The target is a phage gp6-like head-tail connector protein from Weissella. The site addressed here combines a helical surface with neighboring loops, including a stretch near the N-terminus, and sets hydrophobic side chains beside a run of acidic ones. The binder is a nanobody of 123 residues.

Target sequence: MEYKELSEPTDALALLKMLKKRLHIFHDEEDEMLKDILDASVEVVTQFTGVTNLENATYRNLILTRAMYVFNDQAEFFFENYRTEINDLALMDGGEHVAEQKTANA

Starting nanobody: QVQLQESGGGLVQAGGSLRLSCAASGQTSILKTMGWFRQAPGKEREFVALIILKLGSTYYADSVQGRFTISRDNAETTVYLQMNSLKPEDTAVYYCAAARRIIPTTEEDFDYWGQGTQVTVSS

In silico complex, binder last:
Amino acid sequence: MEYKELSEPTDALALLKMLKKRLHIFHDEEDEMLKDILDASVEVVTQFTGVTNLENATYRNLILTRAMYVFNDQAEFFFENYRTEINDLALMDGGEHVAEQKTANA
Amino acid sequence: QVQLQESGGGLVQAGGSLRLSCAASGQTSILKTMGWFRQAPGKEREFVALIILKLGSTYYADSVQGRFTISRDNAETTVYLQMNSLKPEDTAVYYCAAARRIIPTTEEDFDYWGQGTQVTVSS
């Protein structure tokens, strides 16, 4: 049975498409591996920045950048190369977890 | 092992509202995203809405955007679908689904499914 993609993704659900574009991958054969890498990258960037807002462009770019580093077997260089961007995001947006960013409201 | 239990379905007049609930039980810590699908008689099951539990990010099918709202409780084990401005075309069995993947892109990424709850919207 043929499965269907979800609705046309917002920026957040388009992460797989964005990653494939950055890696110049034009087929679907590696999608499961890329999705595993993206899931891990969401967790890692969230852990280090405290940000959970996928509408934040810097947050999305850090996730995609980390995923590219993992794909290229260079994950150990991600934090050294992006330490300033990670720290800046954590100070600017992630500190607000005390008040607003992590909400369970309907 | 995870179990999903829907509730809140029923009969409602066009223009009305319903709120569906889906409670997850068992090994719920492995769930990263939950959502709703629906299947009308004679049609293929279609995506309705999802929420990425840890992030709170939500996404909707075009056909329900602006009318339906998905949300979660603080424990991240129950999700809700608030359905407003209901139309006869919304009549379907609504299924709760959950994924171990943060970023599901296909229906097959949803690993766990409820048994469904009927929503009937009359003219």

All structures and effects on binding described here come from computed models of the complex and their evaluation, with nothing measured. Residues are numbered sequentially along each chain, without an antibody numbering scheme.

In the starting model, CDR3 residue Arg101 forms salt bridges with target Glu32, Asp36 and Asp39, and the backbones of its neighbors Ile102 and Ile103 hydrogen-bond to that same Asp39. Lys32 of CDR1 pairs with target Glu43, while framework Phe37 and Phe47 rest on target Leu6. Each variant is compared with the baseline, the best design so far, initially this nanobody.

Predicted binding after L55W is about unchanged. Leu55, in CDR2, lies against target Val42, Thr52 and Leu54; tryptophan keeps the first two and exchanges Leu54 for Thr46. Elsewhere, binder Tyr59 gains contact with target Leu54, but binder Arg101 loses its salt bridge to target Asp39. The gains and losses may offset each other, and leucine is kept.

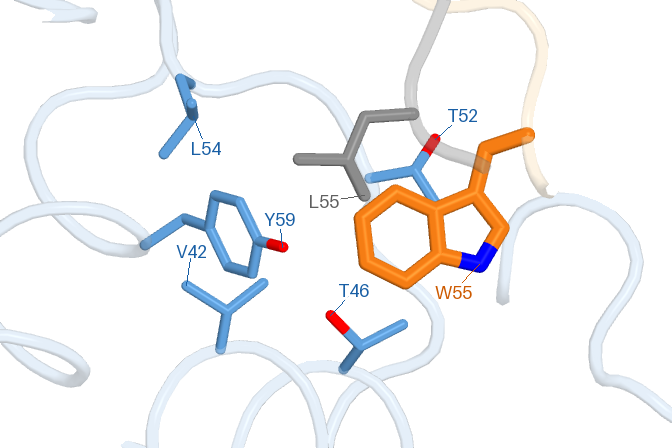
L55W near target Val42, Thr46, Thr52 and Leu54, with the old side chain gray, the new one orange and target residues blue. The close-ups each come from a single predicted structure, whose polar contacts are dashed; a bond that most other predictions lack is treated as absent in the text.

Combining K32R with R101P greatly weakens predicted binding. The model no longer places the nanobody reliably, so no new contacts can be assigned. Both original residues formed salt bridges to the target's acidic surface. Arginine preserves the charge in CDR1, whereas proline removes it in CDR3 and constrains the backbone. Proline is the likelier culprit on chemical grounds, but the pair does not separate the two effects. Both are discarded.

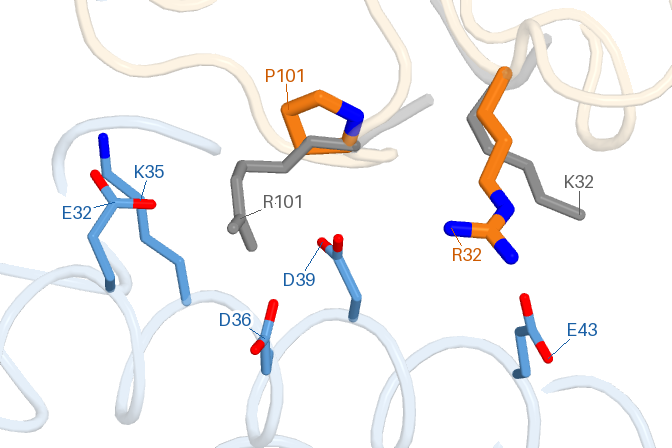
K32R and R101P, shown with target Glu32, Lys35, Asp36, Asp39 and Glu43.

When E108P is put into the binder, predicted affinity rises. Both glutamate and proline at this CDR3 position rest on target Tyr3. The differences lie elsewhere: binder Ile103 gains contact with target Leu13 and Val42, and binder Tyr59 with target Leu54, although the hydrogen bond from binder Thr105 to target Lys35 is lost. Proline may hold the loop in a shape that packs better. This variant becomes the baseline.

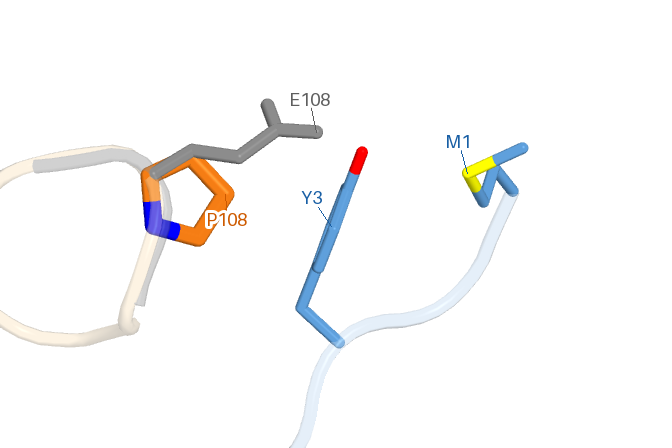
E108P beside target Met1 and Tyr3.

Modelled binding after Y59L is sharply reduced. In CDR2, leucine retains the tyrosine's contacts with target Ala12, Leu13 and Leu54 and adds Glu55, but the nanobody shifts. Binder Phe47 leaves target Leu6, binder Leu55 leaves target Val42, and binder Ser57 loses a hydrogen bond to the backbone of target Thr52. Local packing appears to be preserved at the expense of the wider fit, and the mutation is dropped.

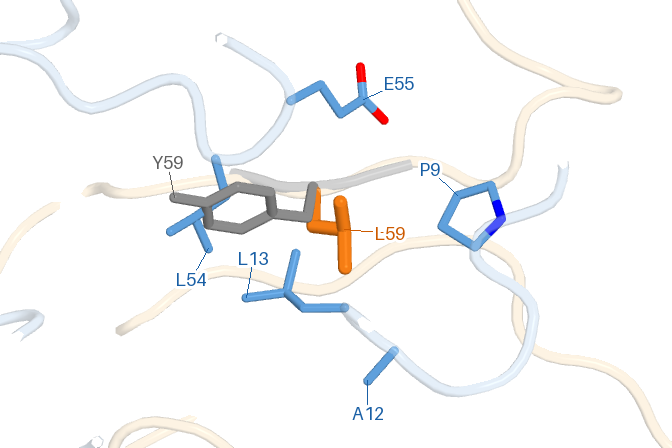
Y59L near target Ala12, Leu13, Leu54 and Glu55, with the old binder laid onto the new pose.

T106N leaves predicted binding essentially unchanged. Thr106 of CDR3 sits against target Tyr3 and Glu5, whereas asparagine only grazes Tyr3, Lys4, Leu6 and Lys35. Binder Thr105 and Asp109 gain packing against target Lys35, which may compensate. The baseline stays as it is.

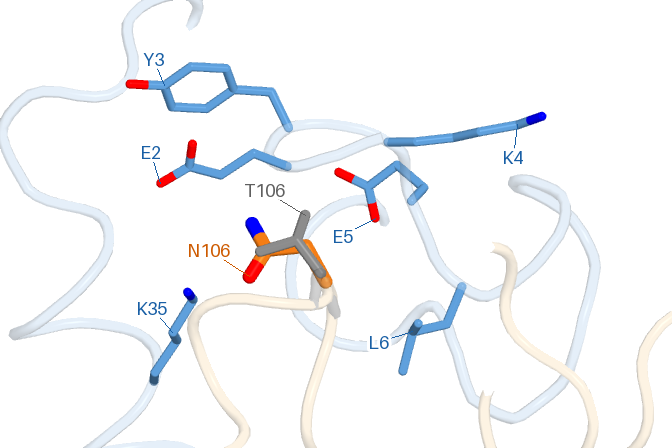
T106N with target Tyr3, Lys4, Glu5, Leu6 and Lys35.

When P104A and T106N enter together, computed affinity rises. Pro104 of CDR3 rested on target Leu6; alanine merely brushes Leu6 and Ala12, and the new asparagine also makes only light contact. Meanwhile, binder Tyr59 trades target Leu13 and Leu54 for Thr10 and Asp11, hydrogen-bonding to the latter. Since T106N alone is neutral, the gain points to P104A, by itself or in concert with it, perhaps because the loop can settle differently without that proline. Both mutations join the baseline.

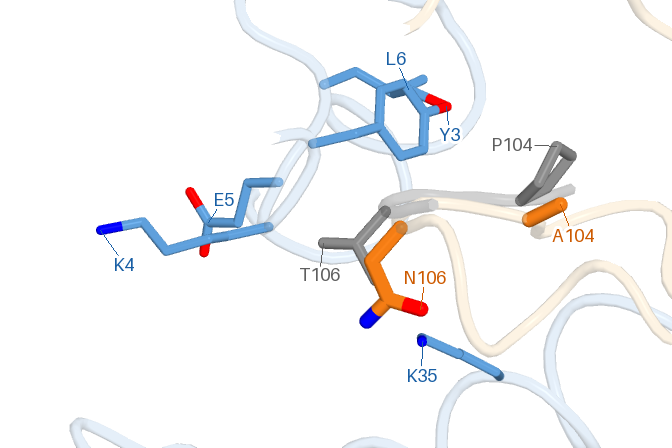
P104A and T106N near target Tyr3, Lys4, Glu5, Leu6 and Lys35.

Predicted binding after R101K is reduced. The binder's arginine bridges target Glu32 and Asp36, hydrogen-bonds to the Glu32 backbone and lies along Lys35 and Asp39. Lysine keeps only the Glu32 salt bridge and sits near the like charge of target Lys35. A compact ammonium group probably cannot serve as many partners as the broad guanidinium, so arginine stays.

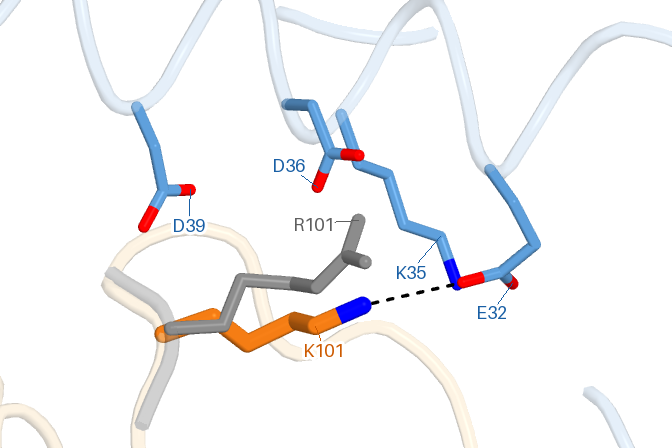
R101K among target Glu32, Lys35, Asp36 and Asp39.

T105M greatly weakens modelled binding. Thr105 of CDR3 makes a backbone-to-backbone hydrogen bond with target Leu6, contacts Leu13 and Lys35, and also hydrogen-bonds to Lys35. Methionine retains only the Leu13 contact, and binder Arg101, Ile102 and Ile103 each lose an interaction. The cost may reflect a disturbance that spreads along the loop. Threonine is retained.

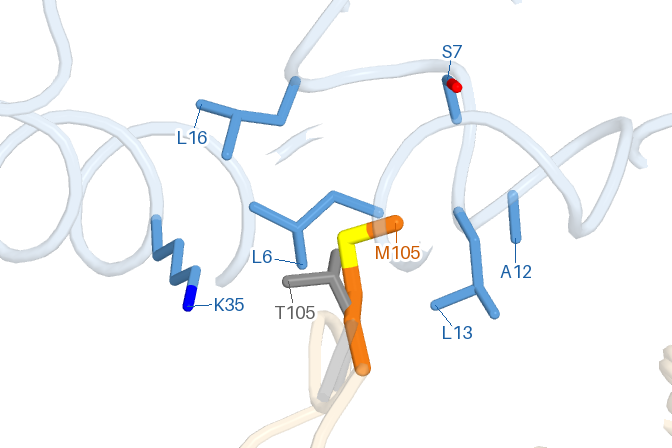
T105M with target Leu6, Ala12, Leu13, Leu16 and Lys35.

With E107V in the binder, predicted affinity holds. Glu107 of CDR3 leans on target Tyr3, while valine scarcely reaches target Lys4; binder Phe47 picks up a contact with target Glu8. The glutamate's packing seems to contribute little, and the baseline is unaltered.

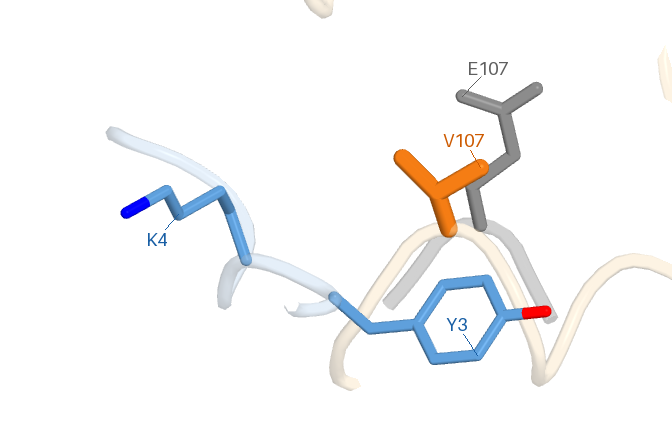
E107V beside target Tyr3 and Lys4.

Computed binding after N106D and F110W is reduced. Where asparagine made only glancing contacts, aspartate forms a salt bridge with target Lys35 but also approaches the like charge of target Glu8. Phe110, also in CDR3, has no steady partner in this baseline, and tryptophan just brushes target Pro9. The nanobody shifts, losing hydrogen bonds to target Asp11 and the Glu32 backbone. The new salt bridge apparently does not repay these losses. Neither mutation can be blamed alone, and neither is kept.

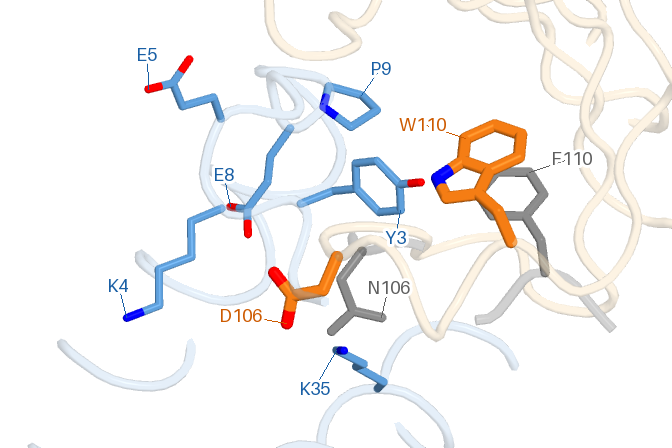
N106D and F110W with target Lys4, Glu5, Glu8, Pro9 and Lys35.

Y59N strengthens predicted binding. Asparagine reproduces what the tyrosine now does, resting on target Thr10 and Asp11 and hydrogen-bonding to both the backbone and side chain of Asp11. In addition, binder Ser57 bonds to target Asp11 and binder Phe47 reaches target Thr10. A small amide, which unlike a leucine side chain can form hydrogen bonds, may satisfy this polar spot while letting its neighbors approach. The mutation is carried into the baseline.

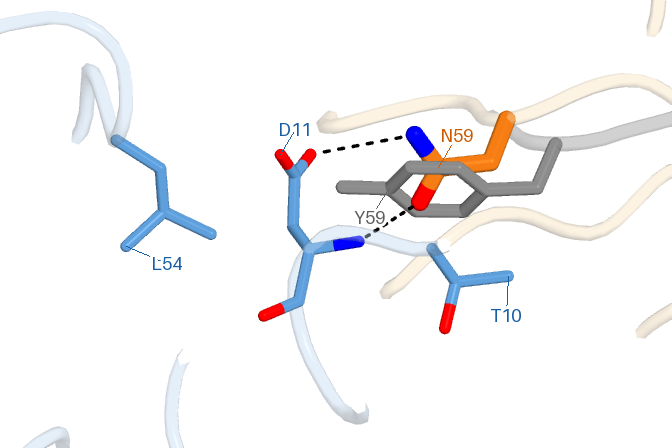
Y59N near target Thr10, Asp11 and Leu54.

When N59D and I103R are introduced, expected affinity falls steeply, and no dependable model of the complex emerges. Aspartate would replace a hydrogen-bond donor with a negative charge beside target Asp11. Arginine would force a long, charged group into the place where binder Ile103 meets target Ala12, Leu15 and Leu38. Either could be damaging, and the pair is set aside.

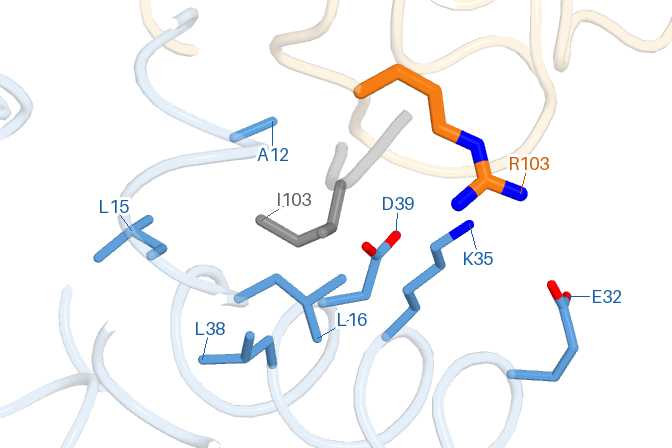
I103R laid onto the earlier design's pose, with target Ala12, Leu15, Lys35, Leu38 and Asp39.

Predicted binding after L55F is reduced. Phenylalanine touches the same target residues as leucine, namely Val42, Thr52 and Leu54, so the contacts do not explain the result. Nor does size alone, since the larger tryptophan was tolerated in the starting design. Leucine remains.

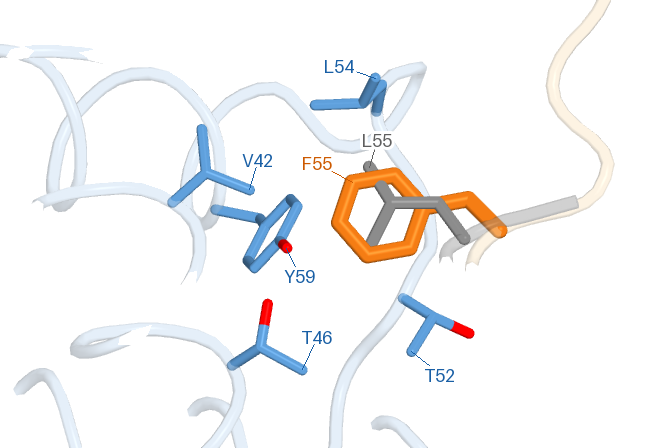
L55F near target Val42, Thr46, Thr52 and Leu54.

R101E weakens modelled binding. The salt bridges to target Glu32 and Asp36 disappear, as does the bond to the Glu32 backbone, leaving glutamate in faint contact with target Asp39. An acid is presumably a poor partner for this cluster of carboxylates. Taken with the lysine variant, this suggests that both the charge and the shape of arginine matter, and it is kept.

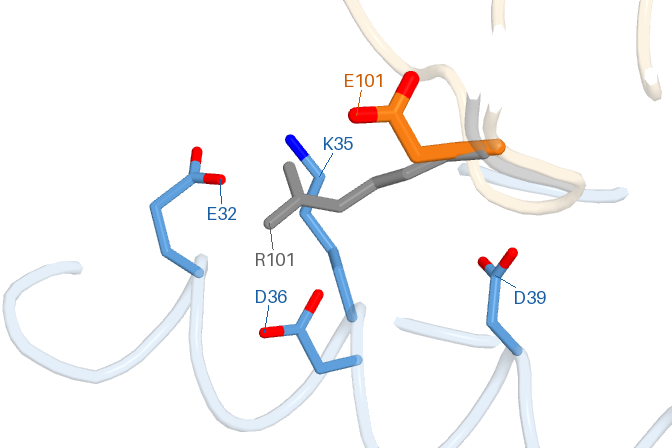
R101E among target Glu32, Lys35, Asp36 and Asp39.

With I102R and I103D in the binder, predicted affinity drops sharply, and the nanobody's position becomes uncertain. In the baseline, Ile102 covers target Asp39, Val42 and Glu43, Ile103 nestles against target Ala12, Leu15 and Leu38, and both backbones bond to Asp39. Charged groups are costly to strip of water, which may be why this pair fares badly, though their separate effects are unknown. Both isoleucines stay.

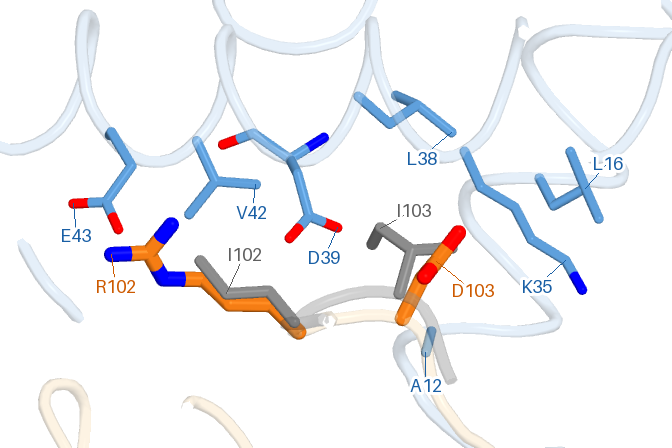
I102R and I103D laid onto the earlier design's pose, with target Ala12, Leu38, Asp39, Val42 and Glu43.

L55K together with I103Y greatly weakens computed binding, again without a reliable placement. Lysine would bring a charge to the largely nonpolar patch around target Val42 and Leu54, and tyrosine may be too bulky for the space that isoleucine fills beside target Leu38. The loss cannot be assigned to either alone, and the baseline stands.

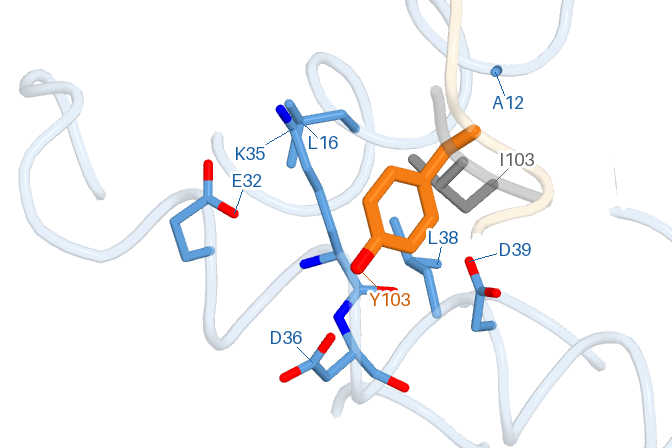
I103Y laid onto the earlier design's pose, with target Ala12, Leu16, Lys35, Leu38 and Asp39.

When T105F is put into the binder, predicted affinity holds. Phenylalanine gives up the hydrogen bonds to target Leu6 and Lys35, but keeps the threonine's packing against Ala12, Leu13, Leu16 and Lys35 and adds Thr10. Methionine, on an earlier baseline, lost the same bonds and kept little packing, so the ring's broad contact may be what compensates. With no gain, threonine is retained.

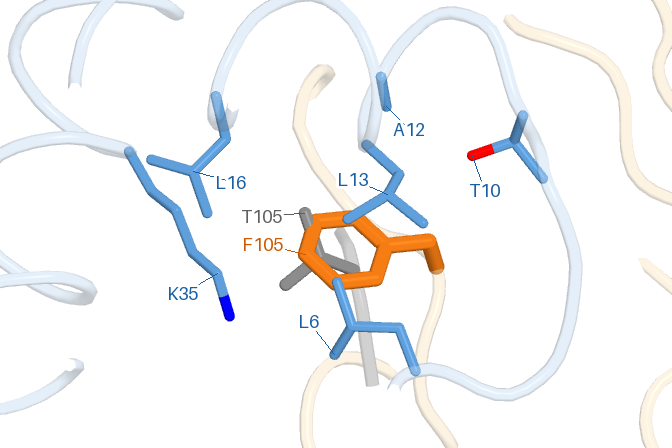
T105F with target Leu6, Thr10, Ala12, Leu13, Leu16 and Lys35.

The best design overall carries Y59N, P104A, T106N and E108P. It is predicted to bind far better than the starting nanobody, and its interface is modelled with confidence.

Final nanobody: QVQLQESGGGLVQAGGSLRLSCAASGQTSILKTMGWFRQAPGKEREFVALIILKLGSTNYADSVQGRFTISRDNAETTVYLQMNSLKPEDTAVYYCAAARRIIATNEPDFDYWGQGTQVTVSS

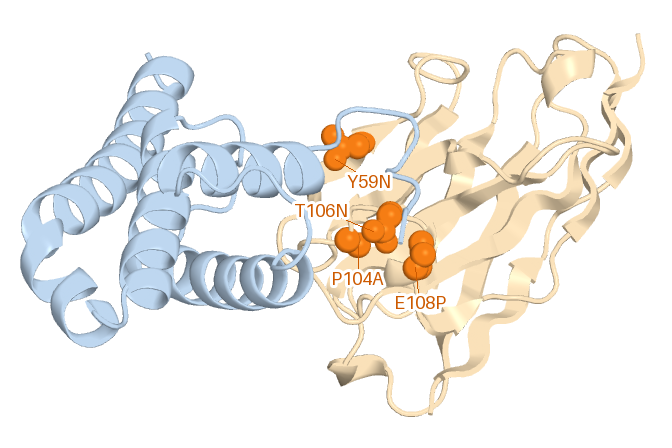
The whole final complex, with the target pale blue, the binder pale orange and side chains that differ from the start as orange spheres.

The predictions favor a binder that meets this target's acidic surface with positive charge and its nonpolar patches with aliphatic side chains. In CDR3, that means arginine at 101 facing target Glu32 and Asp36, and isoleucines at 102 and 103 with their backbones bonded to target Asp39, although the isoleucines were changed only in double mutants. Binder position 105 accepts hydrogen-bonding threonine or broadly packing phenylalanine. Proline at 108, and alanine at 104 alongside asparagine at 106, appear to help through loop shape more than direct contact.

In CDR2, the models favor leucine at 55, with tryptophan tolerated, and asparagine at 59, which joins Ser57 in bonding to target Asp11. Binder Lys32 and Lys54 pair with target Glu43, and binder Phe37, Phe47 and Phe110 gather around target Leu6. The predictions argue against lysine or glutamate at binder position 101, leucine at 59, phenylalanine at 55 and methionine at 105, and against combinations that put charge or extra bulk in place of the isoleucines at 102 and 103.